# Shaping a nanobody against a DUF3841 protein

Our target is a DUF3841 domain-containing protein from Bacteroidota. The site we are looking at draws on helices, strands and loops, and it is rich in aromatic side chains, with charged and polar residues among them.

Here is the target: MTLWTIQTIDWYNDFLKKGTIYVSREHIDEYYDFCLFGYNWLRNKMDSSVGKRPFQNCYPIWAWYQYKNSEKKKPDLRAVGFLRKGTRGVRIEIKKKESEVLLSDFMLWQIPYFHHDFIGRNKNERKNFSNKLEKIGMATSHIGKLPKDLRKEMIKSWDRVLDLDFNDRYFTKARKNKRIQATFWSLSIDEVVKVDEFTAR

And here is the starting nanobody: QVQLVESGGGLVQAGGSLRLSCVVSGSISDLAVMGWYRQAPGKQRELVAAITGSGLTYYVDSVKGRFTISKDNAKKTVYLQMNSLKPEDTADYFCNLFYPPFRSYSVWGQGTQVTVSS

A model of the two together, with the target as the first chain:
Amino acid sequence: MTLWTIQTIDWYNDFLKKGTIYVSREHIDEYYDFCLFGYNWLRNKMDSSVGKRPFQNCYPIWAWYQYKNSEKKKPDLRAVGFLRKGTRGVRIEIKKKESEVLLSDFMLWQIPYFHHDFIGRNKNERKNFSNKLEKIGMATSHIGKLPKDLRKEMIKSWDRVLDLDFNDRYFTKARKNKRIQATFWSLSIDEVVKVDEFTAR
Amino acid sequence: QVQLVESGGGLVQAGGSLRLSCVVSGSISDLAVMGWYRQAPGKQRELVAAITGSGLTYYVDSVKGRFTISKDNAKKTVYLQMNSLKPEDTADYFCNLFYPPFRSYSVWGQGTQVTVSS
Repeated sequence: MTLWTIQTIDWYNDFLKKGTIYVSREHIDEYYDFCLFGYNWLRNKMDSSVGKRPFQNCYPIWAWYQYKNSEKKKPDLRAVGFLRKGTRGVRIEIKKKESEVLLSDFMLWQIPYFHHDFIGRNKNERKNFSNKLEKIGMATSHIGKLPKDLRKEMIKSWDRVLDLDFNDRYFTKARKNKRIQATFWSLSIDEVVKVDEFTAR
Repeated sequence: QVQLVESGGGLVQAGGSLRLSCVVSGSISDLAVMGWYRQAPGKQRELVAAITGSGLTYYVDSVKGRFTISKDNAKKTVYLQMNSLKPEDTADYFCNLFYPPFRSYSVWGQGTQVTVSS
């Protein structure tokens, strides 16, 4: 499986020294504290699908499987938003075993990460969940306050983040038009195919 | 370079409304998440509302139902419509642009003051 990860030149130099690299909790920006629940959900899914995390505080390494769409899989280094403008970085092309990688829908990932909402299969399922919330005067934005059964139902719906064939237009696009991200626990030097340096736009 | 300029703050009586605007200069990735934060004197900056590239929204509970975040991609502008304002909403309001966990970073505006009098 071919993936592309975008990292700073400093990260890459550290990777070269270590030969194998991991990400830990201290790499999470303080502005993401409210979304740590989604990170823990993802890490639990990785444990069961690609193997147990190597240590308690290990977080995913992120890469693109399909950056734009099925015809534009490789990140275009002319795009903005990869790194802070003026930062020297690298696009690292890597080869990974499919068994070591969890693929997810980037658009849907933002729901557990940020929004804490229910991903209904269709309009009826969305309406049914919304009606349950209205009956108890609750909102989905605060998962910790939901009754246990509704919270479990909402978290179960997030499995659709990992279902690349889910394409309800309310939430996401068809597989060929998805942005598909990849997560894995470690990166080794022997998995590197190509490195392209750039300055972030 | 990306720059964020807030406007629309001011003095308003309790129960009133204000609409904040944040204009983005420079190129924006369609992956960007834009948000409004606020900071009252002597307090830490807190998230108020956010909107994703796909248009999904998030609100803190204290403003839900009263505030609405929206964006206009053609104008590169994000808005915060603030209704039923309370004195507790008094703060400096900051626009933020950030990219989700894949090598994320953030850009801040200079802020716009909102003062709600009783």

Every structure and outcome we will see is computed, and none comes from a measurement. Residues are numbered sequentially along each chain, not by an antibody scheme.

At the outset, the nanobody's CDR1 lies against target W64, Y67 and R179, and its CDR2 against target Q110 and F114. CDR3 reaches both the target strand carrying W62 and the target loop from G81 to R84. Every swap is made in the binder, on the best design so far, which we call the template.

## 1. I28F and F102K

We begin with two swaps. I28, in CDR1, only grazes target V80, while F102, in CDR3, rests against target T5, W62, A63 and W64. Predicted binding is about the same, so the template stays.

The pose shifts, F28 remains peripheral, and K102 keeps only target W62. Binder D30 loses its salt bridge to target R179, but new contacts, including a backbone hydrogen bond from binder P101 to target W109, may compensate.

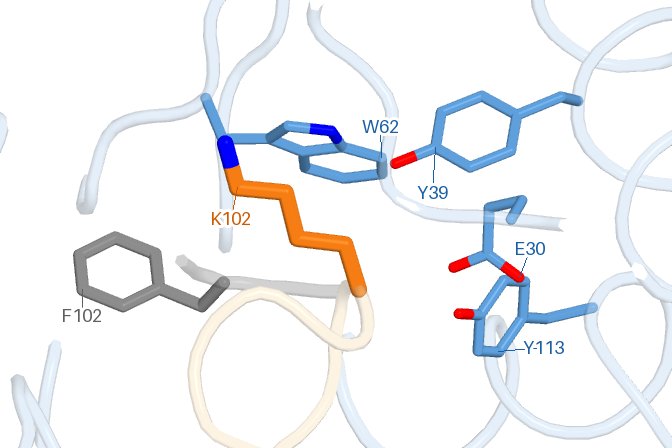
F102K near target E30, Y39, W62 and Y113, with the old binder laid onto the new pose (old side chain gray, new one orange, target residues blue). The close-ups each come from a single predicted structure, whose polar contacts are dashed; some don't hold up in repeat predictions, and the text doesn't count them.

## 2. S29A and Y99R

S29 in CDR1 touches target V80, and Y99 in CDR3 lies against target G81. This variant is predicted to bind much more weakly, and it has no reliable pose to inspect. A charge in place of an aromatic ring may suit this loop poorly, but we cannot separate the two swaps.

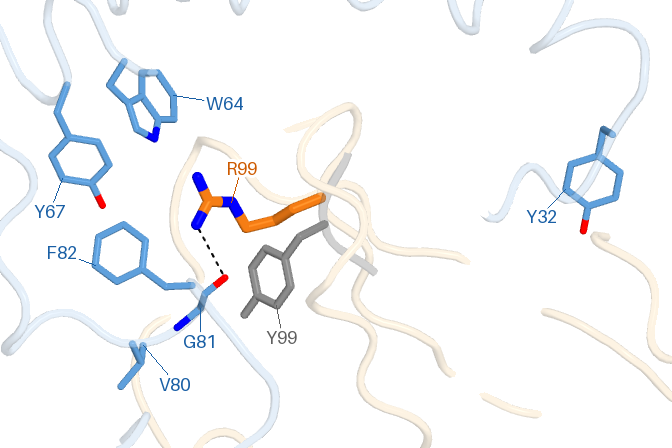
Y99R among target Y32, W64, Y67, V80, G81 and F82.

## 3. F102K

Now F102K comes alone, removing the ring that meets target T5, W62, A63 and W64. Predicted binding hardly changes, and we keep the template.

The lysine only brushes target E30, Y39, W62 and Y113. Binder S106 loses its backbone hydrogen bond to target R84, while binder P101 again gains one to target W109. Apparently the interface can readjust around the loss of this ring.

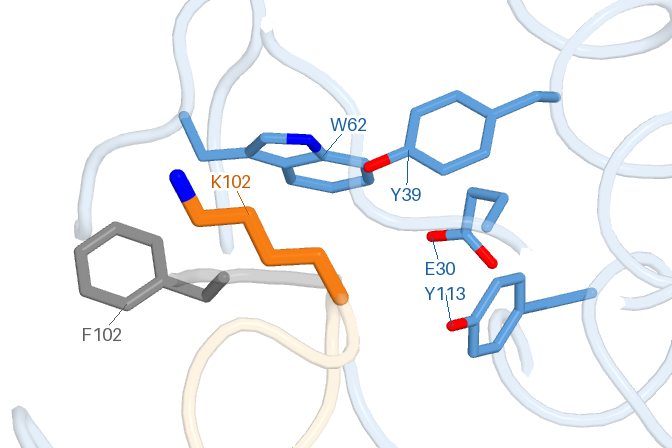
F102K near target E30, Y39, W62 and Y113, with the old binder overlaid on the new pose.

## 4. Y58H and R103T

Y58 in CDR2 leans on target F114, and R103 in CDR3 has no steady partner. The pair is computed to be roughly neutral and is not carried forward.

H58 still meets target F114 and adds a hydrogen bond to its backbone, while T103 touches target F82. Extra contacts, then, need not mean stronger predicted binding.

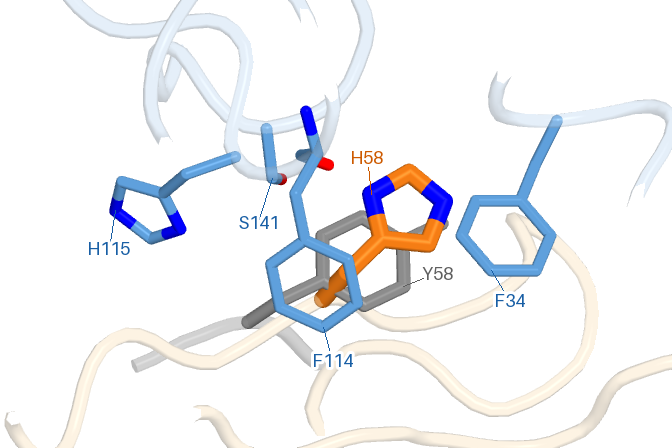
Y58H with target F34, F114, H115 and S141.

## 5. S106P

S106, late in CDR3, makes that backbone hydrogen bond to target R84. With proline here, predicted binding is far weaker, and no dependable pose emerges.

Proline has no amide hydrogen to donate, and it restricts the backbone. Since variant 3 loses the same bond at no net cost, distortion of the loop may be the larger problem.

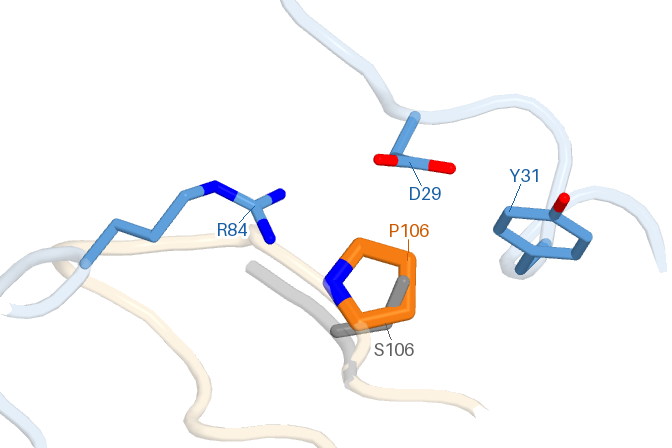
S106P beside target D29, Y31 and R84, with the variant laid onto the earlier pose.

## 6. L31F and Y58L

L31 in CDR1 nestles among target W64, Y67, F106 and R179, and Y58 contacts target F114. Together these swaps are computed to be strongly unfavorable, leaving the binder's placement uncertain.

A rigid ring may crowd position 31, or leucine may be a poor substitute for the ring at 58. Either could be responsible.

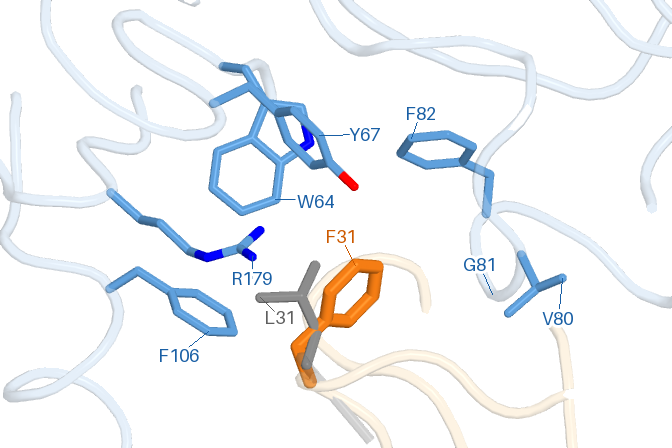
L31F with target residues including W64, Y67, F106 and R179.

## 7. T52K

T52 is a small polar residue in CDR2 that sits against target Q110. The lysine variant is predicted to bind far more weakly. With no trustworthy pose, we can only infer that a long, charged side chain is hard to accommodate here.

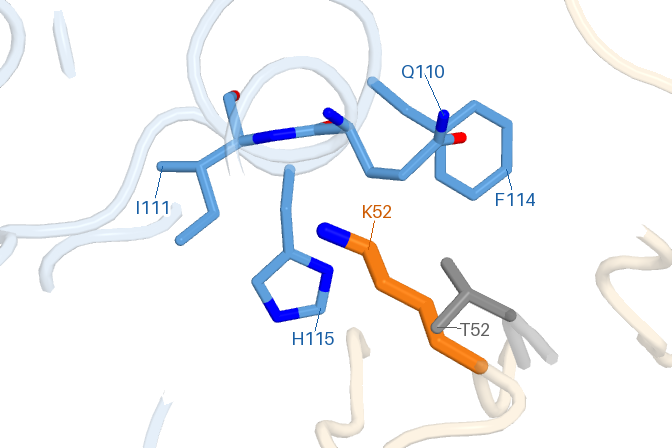
T52K near target Q110, I111, F114 and H115.

## 8. L31M

We return to L31 and its target neighbors W64, Y67, F106 and R179. With methionine, the nanobody is predicted to bind more tightly, and this becomes the template.

M31 keeps the same partners, while binder S27 and S29 let go of target V80, and binder K64 of target A139. The contacts alone do not explain the gain. Perhaps a flexible, unbranched chain with a polarizable sulfur fits better among these aromatic rings.

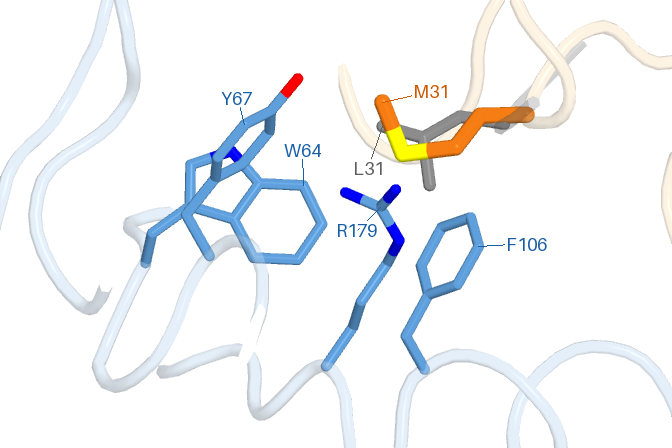
L31M among target W64, Y67, F106 and R179.

## 9. D30S and P100V

D30 in CDR1 forms a salt bridge with target R179, and P100 in CDR3 touches target F106. Predicted binding is much weaker, and the pose is unresolved.

One swap removes a charge pair, and the other puts a beta-branched residue in place of a conformational constraint. We cannot assign the loss to either alone.

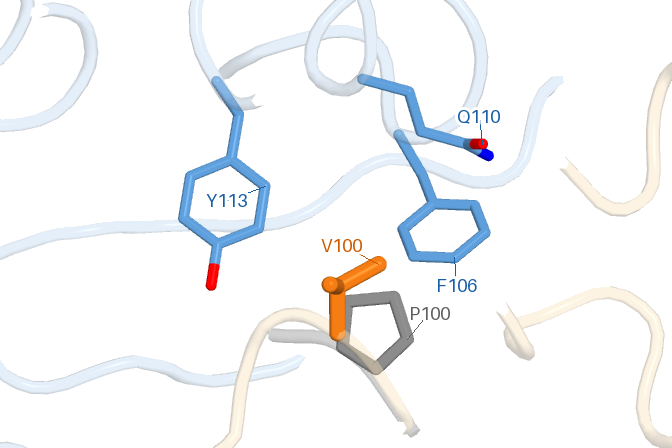
P100V with target F106, Q110 and Y113.

## 10. F98L

In the current template, F98 of CDR3 lies against target Y32 and Y113. The swap to leucine is computed to be highly unfavorable.

L98 meets target Y31 instead, and binder Y58 loses target F114. New hydrogen bonds to target T140 and L83 evidently do not make up for it. Position 98 seems to need the size and flat face of a ring as well as hydrophobicity.

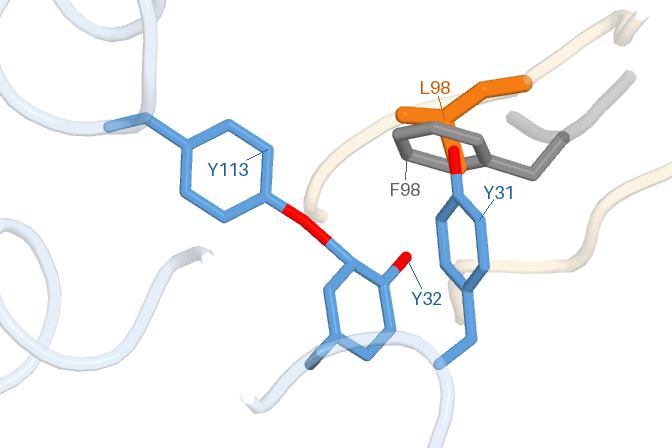
F98L beside target Y31, Y32 and Y113.

## 11. M31R and F102T

M31 contacts target W64, Y67, F106 and R179, and F102 now rests on target W62 and W64. This pair is predicted to bind much more weakly, with no credible pose.

Arginine would bring a positive charge into an aromatic cluster beside target R179. That is a plausible cause, although threonine at 102 may contribute too.

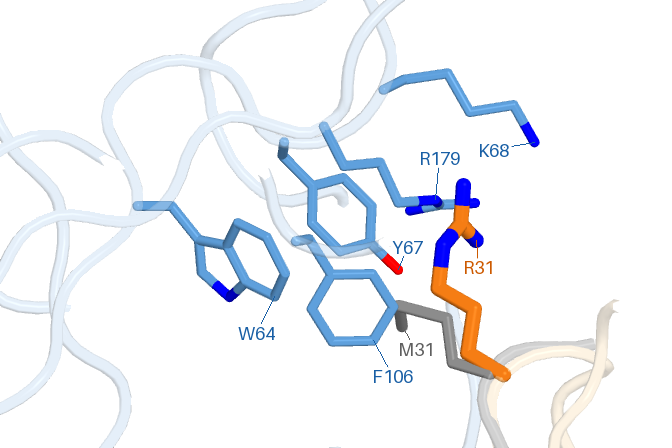
M31R among target W64, Y67, K68, F106 and R179, with the variant laid onto the earlier pose.

## 12. Y105G

Y105 in CDR3 spreads across target G81, L83 and R84. Without its side chain, predicted binding is far weaker.

G105 only skims target L83 and R84, though binder F98 picks up target F34. The swap probably costs both buried surface and loop rigidity.

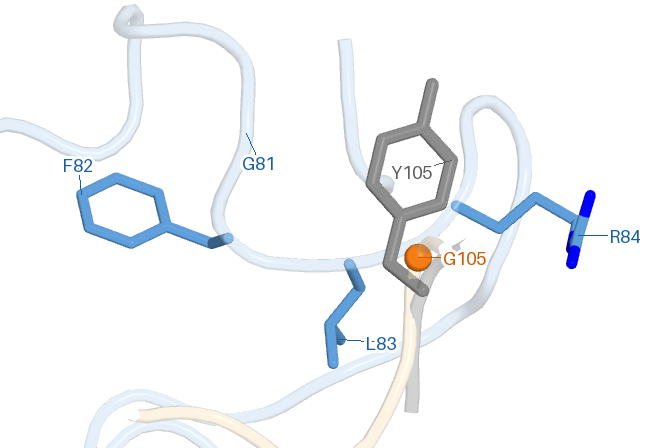
Y105G along target G81, F82, L83 and R84.

## 13. P100L

Here P100, which touches target F106, changes alone. Leucine is computed to be favorable and joins M31 in the template.

L100 reaches target Q110 and Y113. Binder N96 gains a hydrogen bond to target Y32, binder F102 regains target T5, and binder R103 meets target Y113. A larger hydrophobic side chain and a freer backbone may let CDR3 settle more closely.

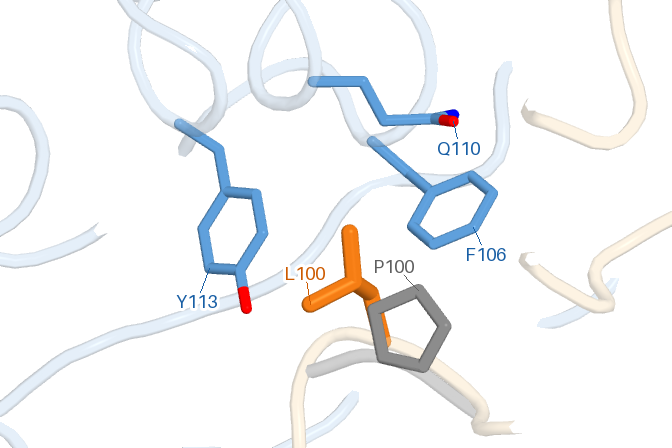
P100L with target F106, Q110 and Y113.

## 14. R103W

R103 now lies against target Y32 and Y113 and hydrogen-bonds to the latter. The tryptophan variant is predicted to bind more weakly, so arginine stays.

W103 makes only glancing contact with target Y39. Replacing arginine is tolerated in variant 4, where it has no steady partner, so its value probably depends on the surrounding loop, though tryptophan's bulk may also matter.

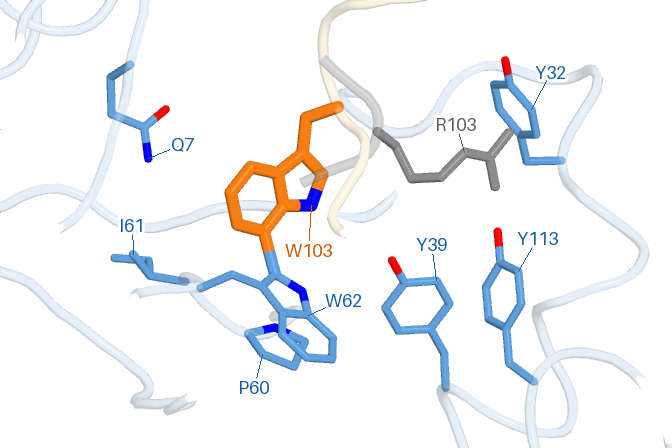
R103W with target residues including Y32, Y39, W62 and Y113.

## 15. T52N and S104L

T52 now contacts target Q110 and F114, while S104 in CDR3 hydrogen-bonds to the backbone of target F82. Predicted binding is stronger, and both swaps enter the template.

N52 keeps its neighbors and adds a hydrogen bond to target Q110. L104 trades the serine's hydrogen bond for contact with target L83. Binder L56 gains target F114 and binder Y58 gains target F34, while several contacts with target Y32 disappear. Better polar pairing, added hydrophobic contact or both could explain the gain.

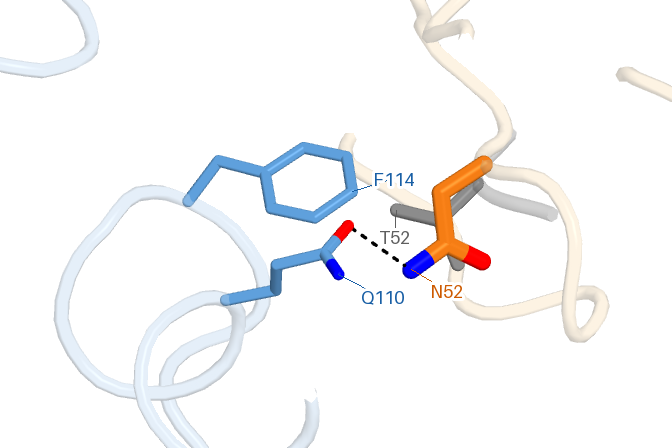
T52N beside target Q110 and F114.

## What this target wants

The best design overall carries L31M, T52N, P100L and S104L. It is predicted to bind much more tightly than the start, with a confidently modelled interface.

Here is its sequence: QVQLVESGGGLVQAGGSLRLSCVVSGSISDMAVMGWYRQAPGKQRELVAAINGSGLTYYVDSVKGRFTISKDNAKKTVYLQMNSLKPEDTADYFCNLFYLPFRLYSVWGQGTQVTVSS

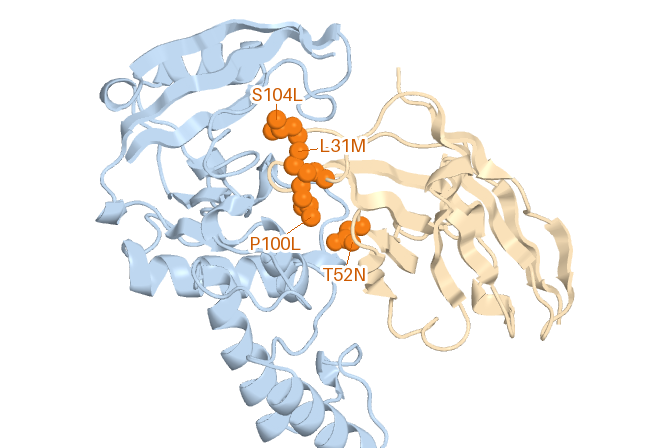
The whole final complex, with the target pale blue, the binder pale orange and the side chains that differ from the start as orange spheres.

The predictions favor hydrophobic side chains of particular shapes. Binder position 31 does best with flexible methionine among target W64, Y67 and F106, and position 100 with leucine against target F106, Q110 and Y113. They also favor keeping the rings of binder F98, finally against target F34 and Y113, and binder Y105, across the target's G81 to R84 loop. Binder F102 has many neighbors, yet tolerates lysine.

Among polar residues, the predictions favor binder R103, which ends up with a hydrogen bond to target Y113 and a salt bridge to target D29. Binder N52 and L104 are supported only as a pair. The salt bridge from binder D30 to target R179 persists, though its worth is never isolated.

The predictions argue against lysine at binder position 52, proline at 106, tryptophan at 103, and removing the rings at 98 or 105. Phenylalanine and arginine at 31 are also suspect, with less certainty, because each comes with a second swap.